# A minibinder against elongation factor 1-beta

The starting design is a 70-residue helical minibinder that rests its first two helices against strands and loops of elongation factor 1-beta from *Thermococcus gammatolerans*.

Target sequence: MSDYNMVAVVKVMPTDPEVNLDELEAKLKEVLPEKFGLAKVEREPIAFGLVALKFYVLAKDEEGYDLDQVLEAFRQVENVESAEVETVSRI

Starting binder: SPPPMDFPLFGIVLRIVARRKSREEMIDSLEGLLDEHLPQLFESAESEEQRQAAREYRAEIERLLAEARQ

The two are predicted to dock like this:
Amino acid sequence: MSDYNMVAVVKVMPTDPEVNLDELEAKLKEVLPEKFGLAKVEREPIAFGLVALKFYVLAKDEEGYDLDQVLEAFRQVENVESAEVETVSRI
Amino acid sequence: SPPPMDFPLFGIVLRIVARRKSREEMIDSLEGLLDEHLPQLFESAESEEQRQAAREYRAEIERLLAEARQ
Repeated sequence: MSDYNMVAVVKVMPTDPEVNLDELEAKLKEVLPEKFGLAKVEREPIAFGLVALKFYVLAKDEEGYDLDQVLEAFRQVENVESAEVETVSRI
Repeated sequence: SPPPMDFPLFGIVLRIVARRKSREEMIDSLEGLLDEHLPQLFESAESEEQRQAAREYRAEIERLLAEARQ
């Protein structure tokens, strides 16, 4: 397995507070393109019962690791209101 | 504790709460946005464009509340 050297935090907002977060997380893991790694998923309470899912996506600083692939895949999933890159860091 | 909402997140949250099926829950959330979160958004604004966006969010929330309370 090649070494990853970048972490991108992708923040996903569900469409409403009643979305089953366990099911949403599982679906998002399923659609994450295989070349990317996943270090962890955190849940961040936002407001009014809304909870964001923060996907710590592992990538490489090289051609072919455009995070738009991840965003496009996540945005196709049911019950996703938004998916955006929050931060990118070198590891 | 969660970080303060920034401008993009505030807009996303407003869009979500404006679609709440329960009128009571929608009113409570809109009141929370107006009273608890919008002042922080104004305090964080660094440009006239951001201040205008915050004013537009305020107007939208006020319109939604007026309609929901009829």

All structures and binding outcomes here come from computation, not from experiment.

On binder helix 1, Leu9, Ile12, Val13 and Ile16 cover a largely nonpolar patch that includes target Met13, Ile46 and Leu50, while binder Arg15 and Arg19 form salt bridges with target Glu81. Target Phe48, in a loop, is surrounded by the binder's Val13 and Val17 from helix 1 and Ser29, Leu33 and His37 from helix 2.

Each mutant is built on, and compared with, the best design so far, called the template. Swaps always refer to the binder.

## The N-terminal loop and helix 1

P3L performs about as well as the template in silico and is not kept. In the binder's N-terminal loop, Pro3 only grazes target Glu44, and leucine merely brushes target Pro45 and Ile46. Neither seems to bury enough surface to matter.

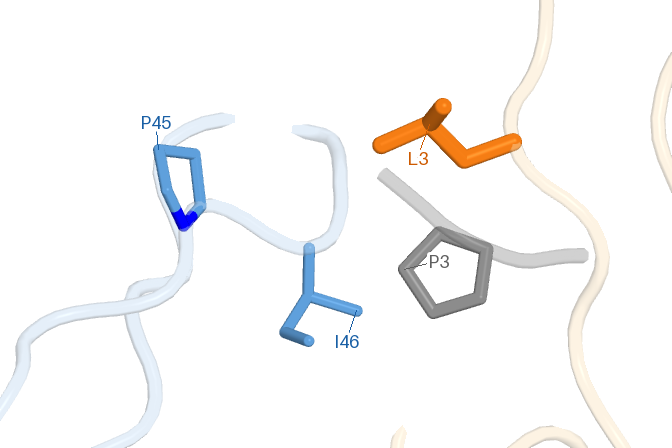
P3L near target Pro45 and Ile46, with the old binder laid onto the new pose, the old side chain gray, the new one orange and target residues blue. The close-ups each come from a single predicted structure, whose polar contacts are dashed; the description keeps to bonds found in a majority of the models.

I16W also leaves predicted binding essentially unchanged. Ile16 lies against target Thr15, Leu50 and Glu81, whereas tryptophan keeps Leu50 and reaches target Asp16, Pro17, Phe48 and Gly49. Binder Leu9 and Val13 each give up a contact, which may offset the gain.

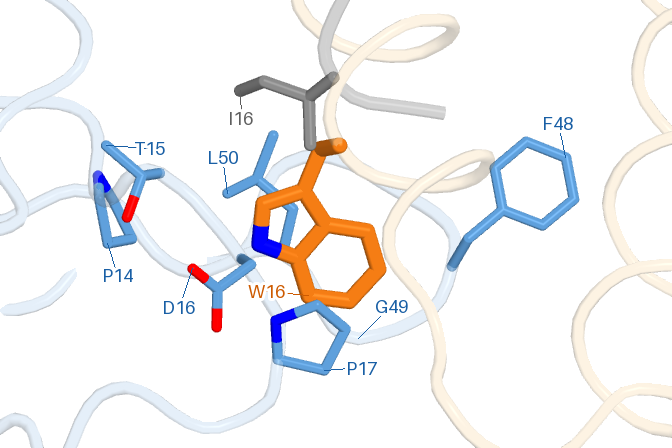
I16W among target Thr15, Asp16, Pro17, Phe48 and Leu50.

P3H/I16S is a far poorer predicted binder. His3 gains a hydrogen bond to target Glu44, and Ser16 makes one to the backbone of target Thr15 while still touching Leu50. These bonds probably cannot replace isoleucine's nonpolar bulk, although this mutant does not separate the two swaps.

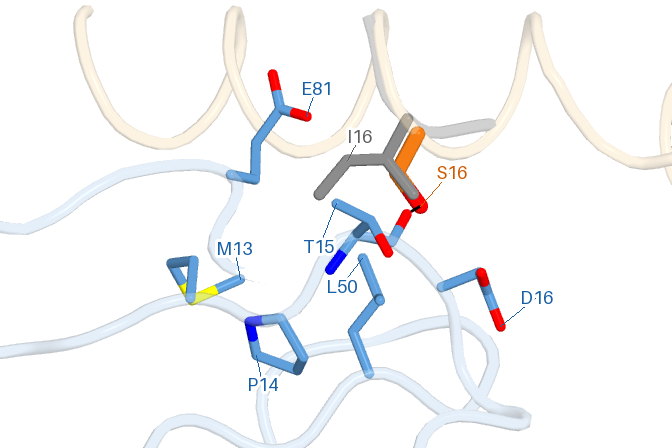
I16S beside target Thr15, Leu50 and Glu81.

R19N/S29L underperforms in silico. Arg19 reaches both Glu81 and the Thr15 backbone on the target, but the shorter, neutral asparagine finds no lasting partner. On helix 2, Leu29 meets target Phe48 as serine does. The lost arginine is thus the likelier cause, though either swap could contribute.

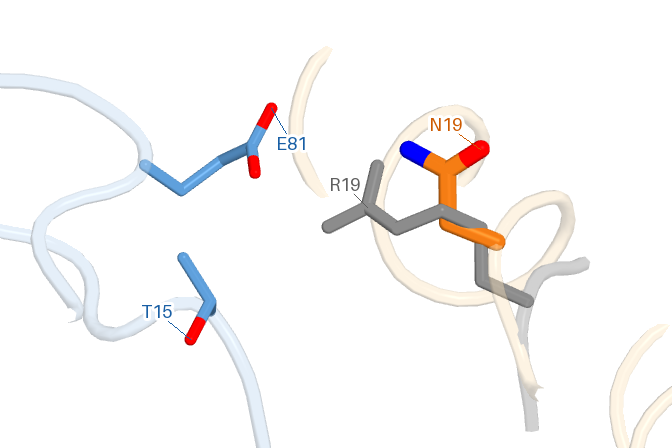
R19N with target Thr15 and Glu81.

## Helix 2 and target Phe48

E25Y/A59E outperforms the starting design in silico and becomes the template. Binder Glu25 sits near the like charge of target Glu18. Tyrosine removes that pairing, leans on target Pro17 and Phe48, and hydrogen-bonds to the Phe48 backbone. Binder Arg20 also gains a salt bridge to target Asp16. Glu59, on helix 3, has no stable target contact, but that does not exclude an indirect contribution.

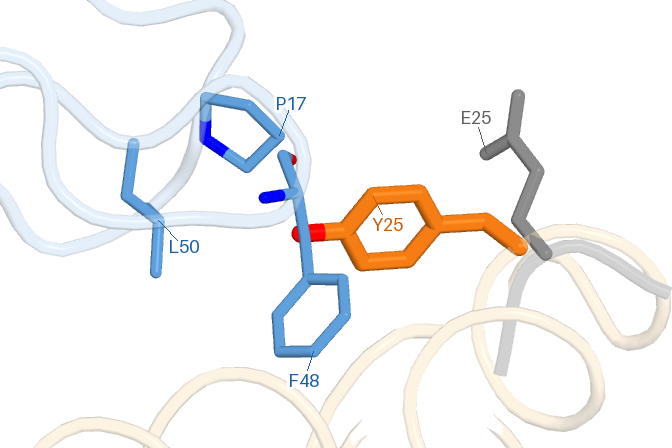
E25Y beside target Pro17, Phe48 and Leu50.

Y25E/H37K gives a poorer predicted binder. Glutamate returns to the vicinity of target Glu18, the tyrosine contacts disappear, and binder Arg20 lets go of target Asp16. Further along helix 2, Lys37 touches target Phe48 as histidine does. Either swap could be responsible.

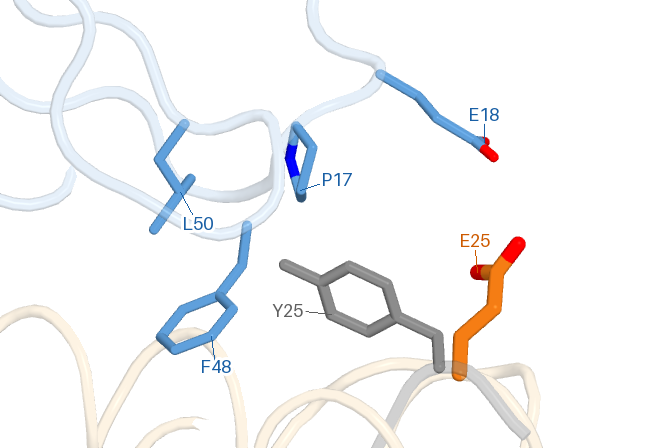
Y25E with target Pro17, Glu18 and Phe48.

With G32V, predicted binding stays level, and the template stands. Valine makes firm contact with target Phe48 where glycine hardly reaches it. However, binder Arg20 loses target Asp16 and binder Tyr25 loses target Pro17, so the changes may cancel.

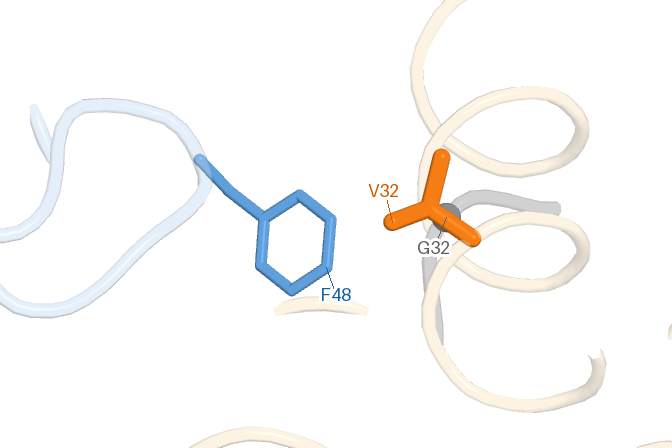
G32V next to target Phe48.

## The edges of the interface

R15Y underperforms the template in silico. The tyrosine ring rests against target Glu81 but cannot reproduce arginine's salt bridge, and binder Ile16 loses contact with target Thr15. A bulky aromatic group seems a poor match for this carboxylate.

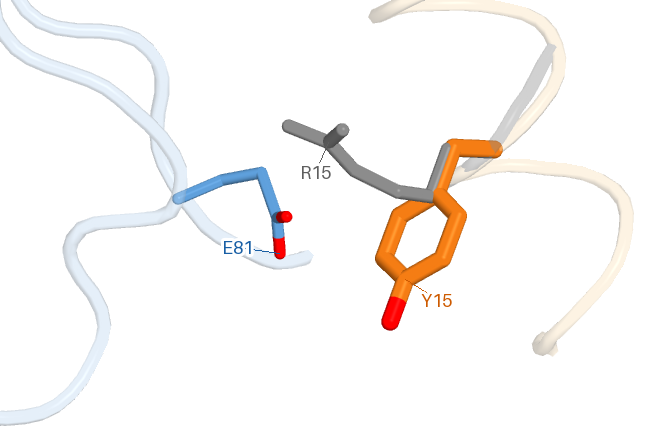
R15Y beside target Glu81.

M5W is probably a poorer predicted binder. Met5, in the N-terminal loop, skims target Ala47 and Phe48, while tryptophan settles onto target Ile46 and Ala47. Binder Leu9 meanwhile loses target Met13 and Ile46, suggesting that the new packing comes at the expense of the old.

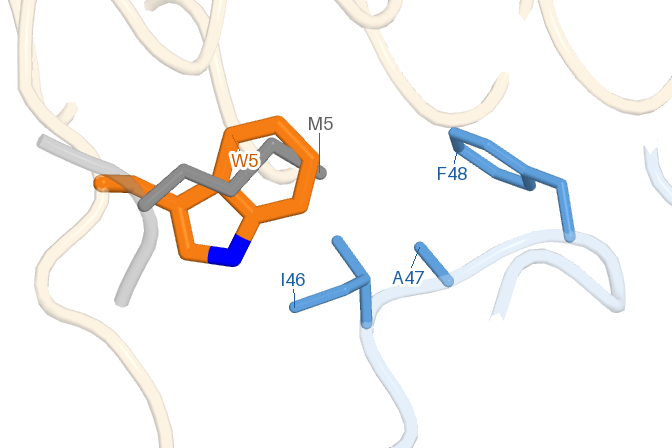
M5W with target Ile46, Ala47 and Phe48.

M5W/R20Y underperforms in silico. Trp5 again covers target Ile46 and Ala47. In the loop after helix 1, Tyr20 keeps arginine's packing against target Asp16 and Pro17 and adds a hydrogen bond to target Glu18, but forfeits the Asp16 salt bridge. Positive charge may suit this acidic loop better, though Trp5 may share the blame.

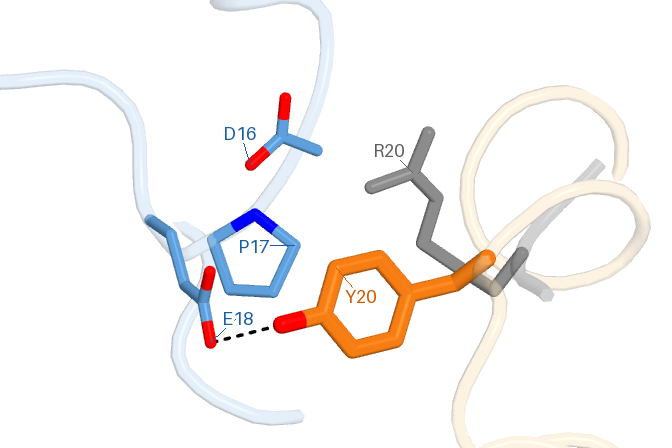
R20Y against target Asp16, Pro17 and Glu18.

## The centre of helix 1

I16S/R19N underperforms by a wide margin in silico. It removes both the nonpolar side chain lying on target Thr15 and Leu50 and a salt bridge to target Glu81. The mutant cannot be placed reliably on the target, so its new contacts are unknown.

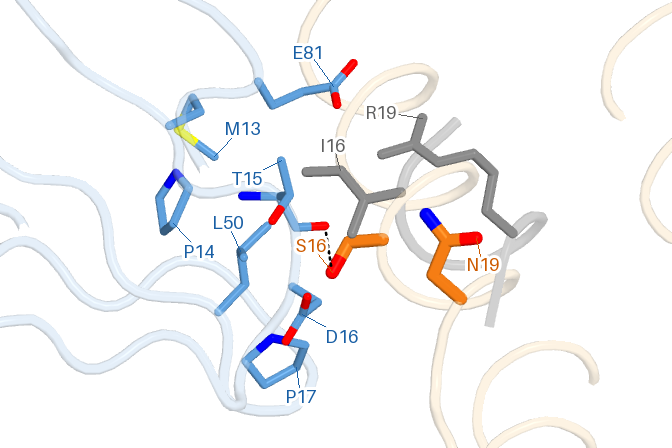
I16S/R19N with target Thr15, Leu50 and Glu81.

R15G/I16Q is likewise a much poorer predicted binder, with no dependable binding geometry. Glycine gives up the Arg15 salt bridge to target Glu81 and tends to weaken helices. Glutamine puts a polar amide where isoleucine meets target Leu50. Either change could unsettle the interface.

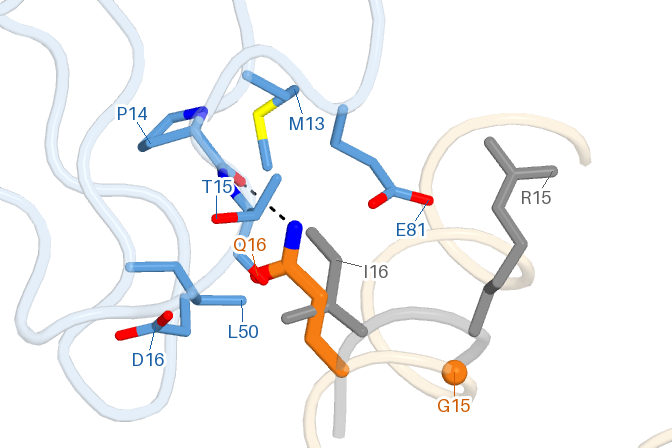
R15G/I16Q near target Thr15, Leu50 and Glu81.

V13W underperforms severely in silico. Valine fits against target Phe48 and Leu50, and no convincing arrangement emerges with tryptophan. The space is probably too tight for so large a ring system.

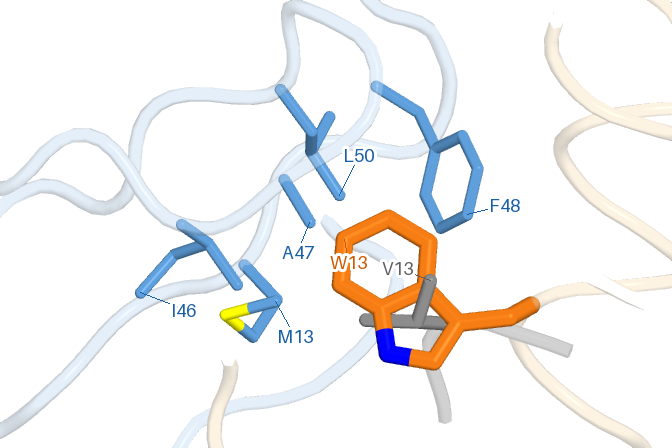
V13W among target Met13, Ile46, Phe48 and Leu50.

## Around target Phe48 and Leu50

Y25E alone roughly matches the template in silico, and Tyr25 stays. Glutamate holds no steady contact in place of tyrosine's grip on target Pro17 and Phe48, and binder Arg20 loses target Asp16. The contacts do not explain why this costs so little. The earlier E25Y/A59E gain therefore cannot be assigned to tyrosine alone, and H37K becomes the stronger suspect in Y25E/H37K.

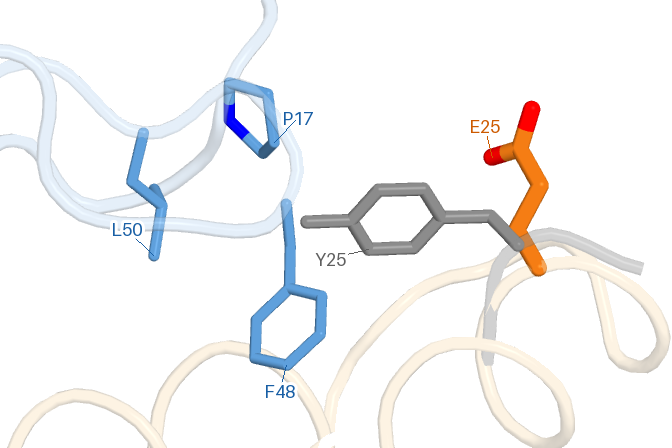
Y25E near target Pro17, Phe48 and Leu50.

H37L yields a poorer predicted binder. Histidine and leucine both lie against target Phe48, so the contacts offer no clear reason. Together with the lysine mutant, this suggests that histidine's shape or polarity is preferred here.

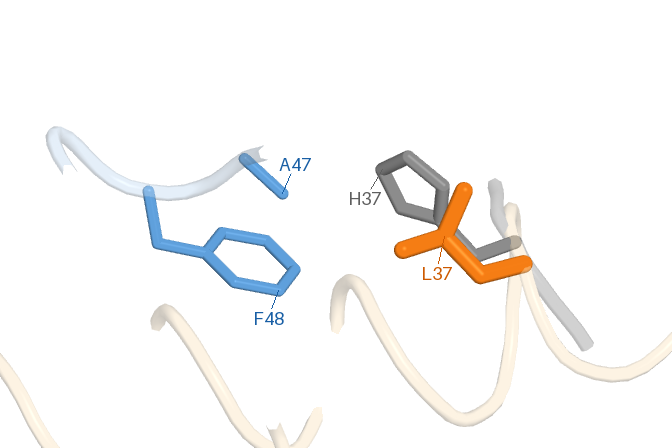
H37L beside target Ala47 and Phe48.

On its own, I16Q greatly underperforms in silico. Isoleucine's packing against target Thr15, Leu50 and Glu81 gives way to an uncertain placement of the binder. This swap could account for the whole R15G/I16Q loss. Since tryptophan is tolerated and both serine mutants fare badly, binder position 16 appears to need nonpolar bulk more than one exact shape.

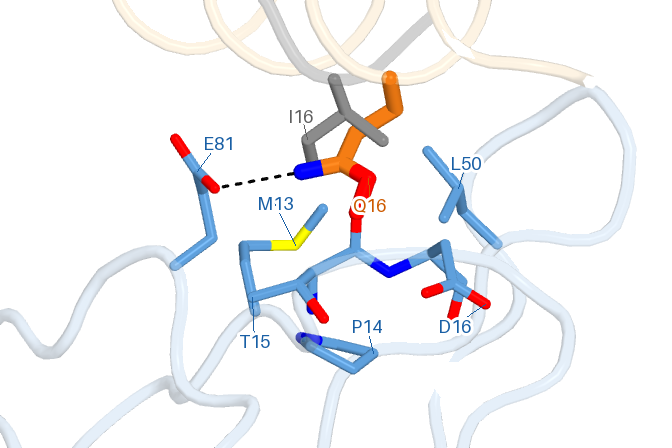
I16Q with target Thr15, Leu50 and Glu81.

## The flanks of helices 1 and 2

I12A slightly outperforms the template in silico and is carried forward. Ile12 presses on target Met13 and Ser82, which alanine only grazes. Binder Pro8 now reaches target Glu84 and binder Val17 regains target Phe48, while binder Arg20 trades target Asp16 for the Phe48 backbone. A smaller side chain may let helix 1 settle a little differently.

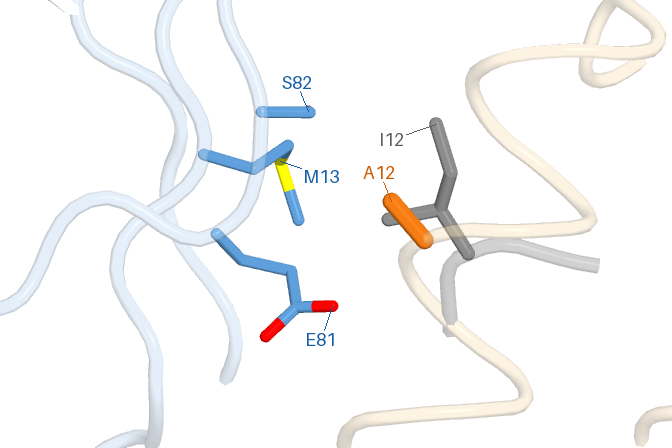
I12A near target Met13, Glu81 and Ser82.

M26R is a better predicted binder and becomes the template. Neither methionine nor arginine at this helix 2 position holds a target contact. Binder Arg20, however, leaves the target Phe48 backbone, touches target Pro17 and forms salt bridges with target Asp16 and Glu18. The benefit seems indirect, perhaps through repositioning the loop or adding positive charge opposite an acidic target.

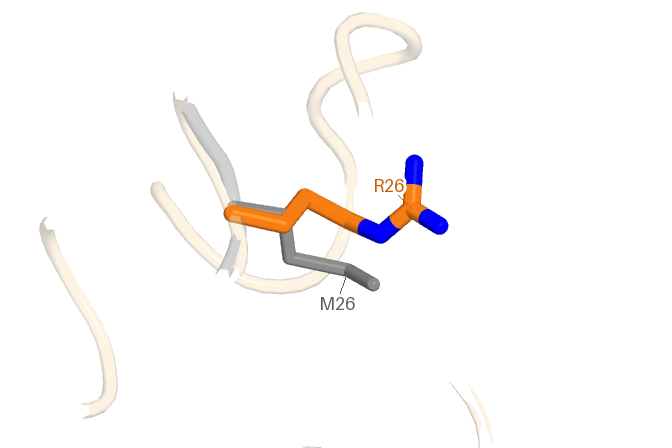
M26R, with no target residue close enough to be drawn.

R15N makes no appreciable difference in silico, so arginine remains. Asparagine replaces the salt bridge to target Glu81 with a hydrogen bond, and binder Leu9 and Ile16 pick up target Lys11 and Met13, respectively. Set beside R15Y on an earlier template, this suggests that a polar bond to Glu81 matters more here than charge itself.

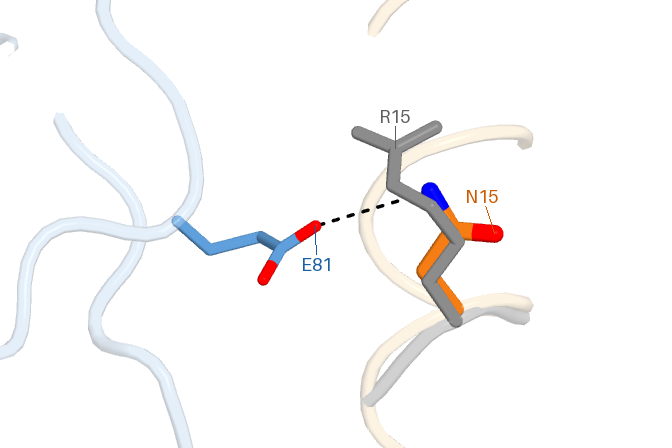
R15N beside target Glu81.

## The whole interface

The best design carries I12A/E25Y/M26R/A59E. It is a far better predicted binder than the starting design, and its interface is modelled with confidence.

Final binder: SPPPMDFPLFGAVLRIVARRKSREYRIDSLEGLLDEHLPQLFESAESEEQRQAAREYREEIERLLAEARQ

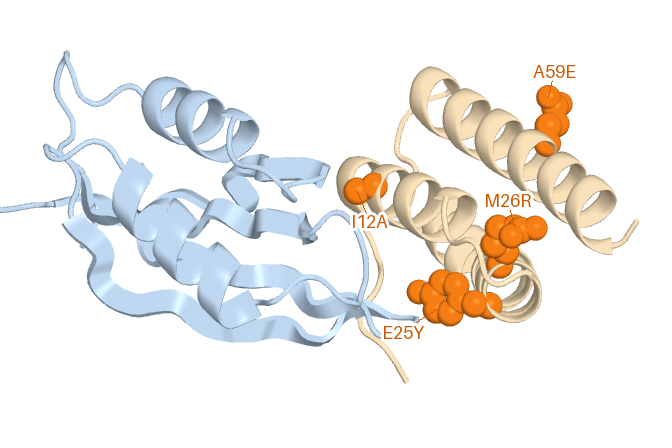
The final complex, with the target pale blue, the binder pale orange and side chains that differ from the start as orange spheres.

The predictions favor a nonpolar centre in which binder Leu9, Val13 and Ile16 cover target Met13, Ile46 and Leu50. Binder position 13 appears to need a compact side chain and position 16 a substantial hydrophobic one, while alanine has a slight edge at 12. Binder Val17, Tyr25, Ser29 and Leu33 help enclose target Phe48, although the tyrosine can be lost at little cost. Binder His37 is best retained, even though it has no steady contact in the final model.

Around this centre, the predictions favor partners for the target's acids: binder Arg19 and either arginine or asparagine at 15 for target Glu81, and binder Arg20 for target Asp16 and Glu18, apparently helped by binder Arg26. They argue against polar side chains at binder position 16, tryptophan at 13, tyrosine at 15, leucine at 37 and, less certainly, tryptophan at 5.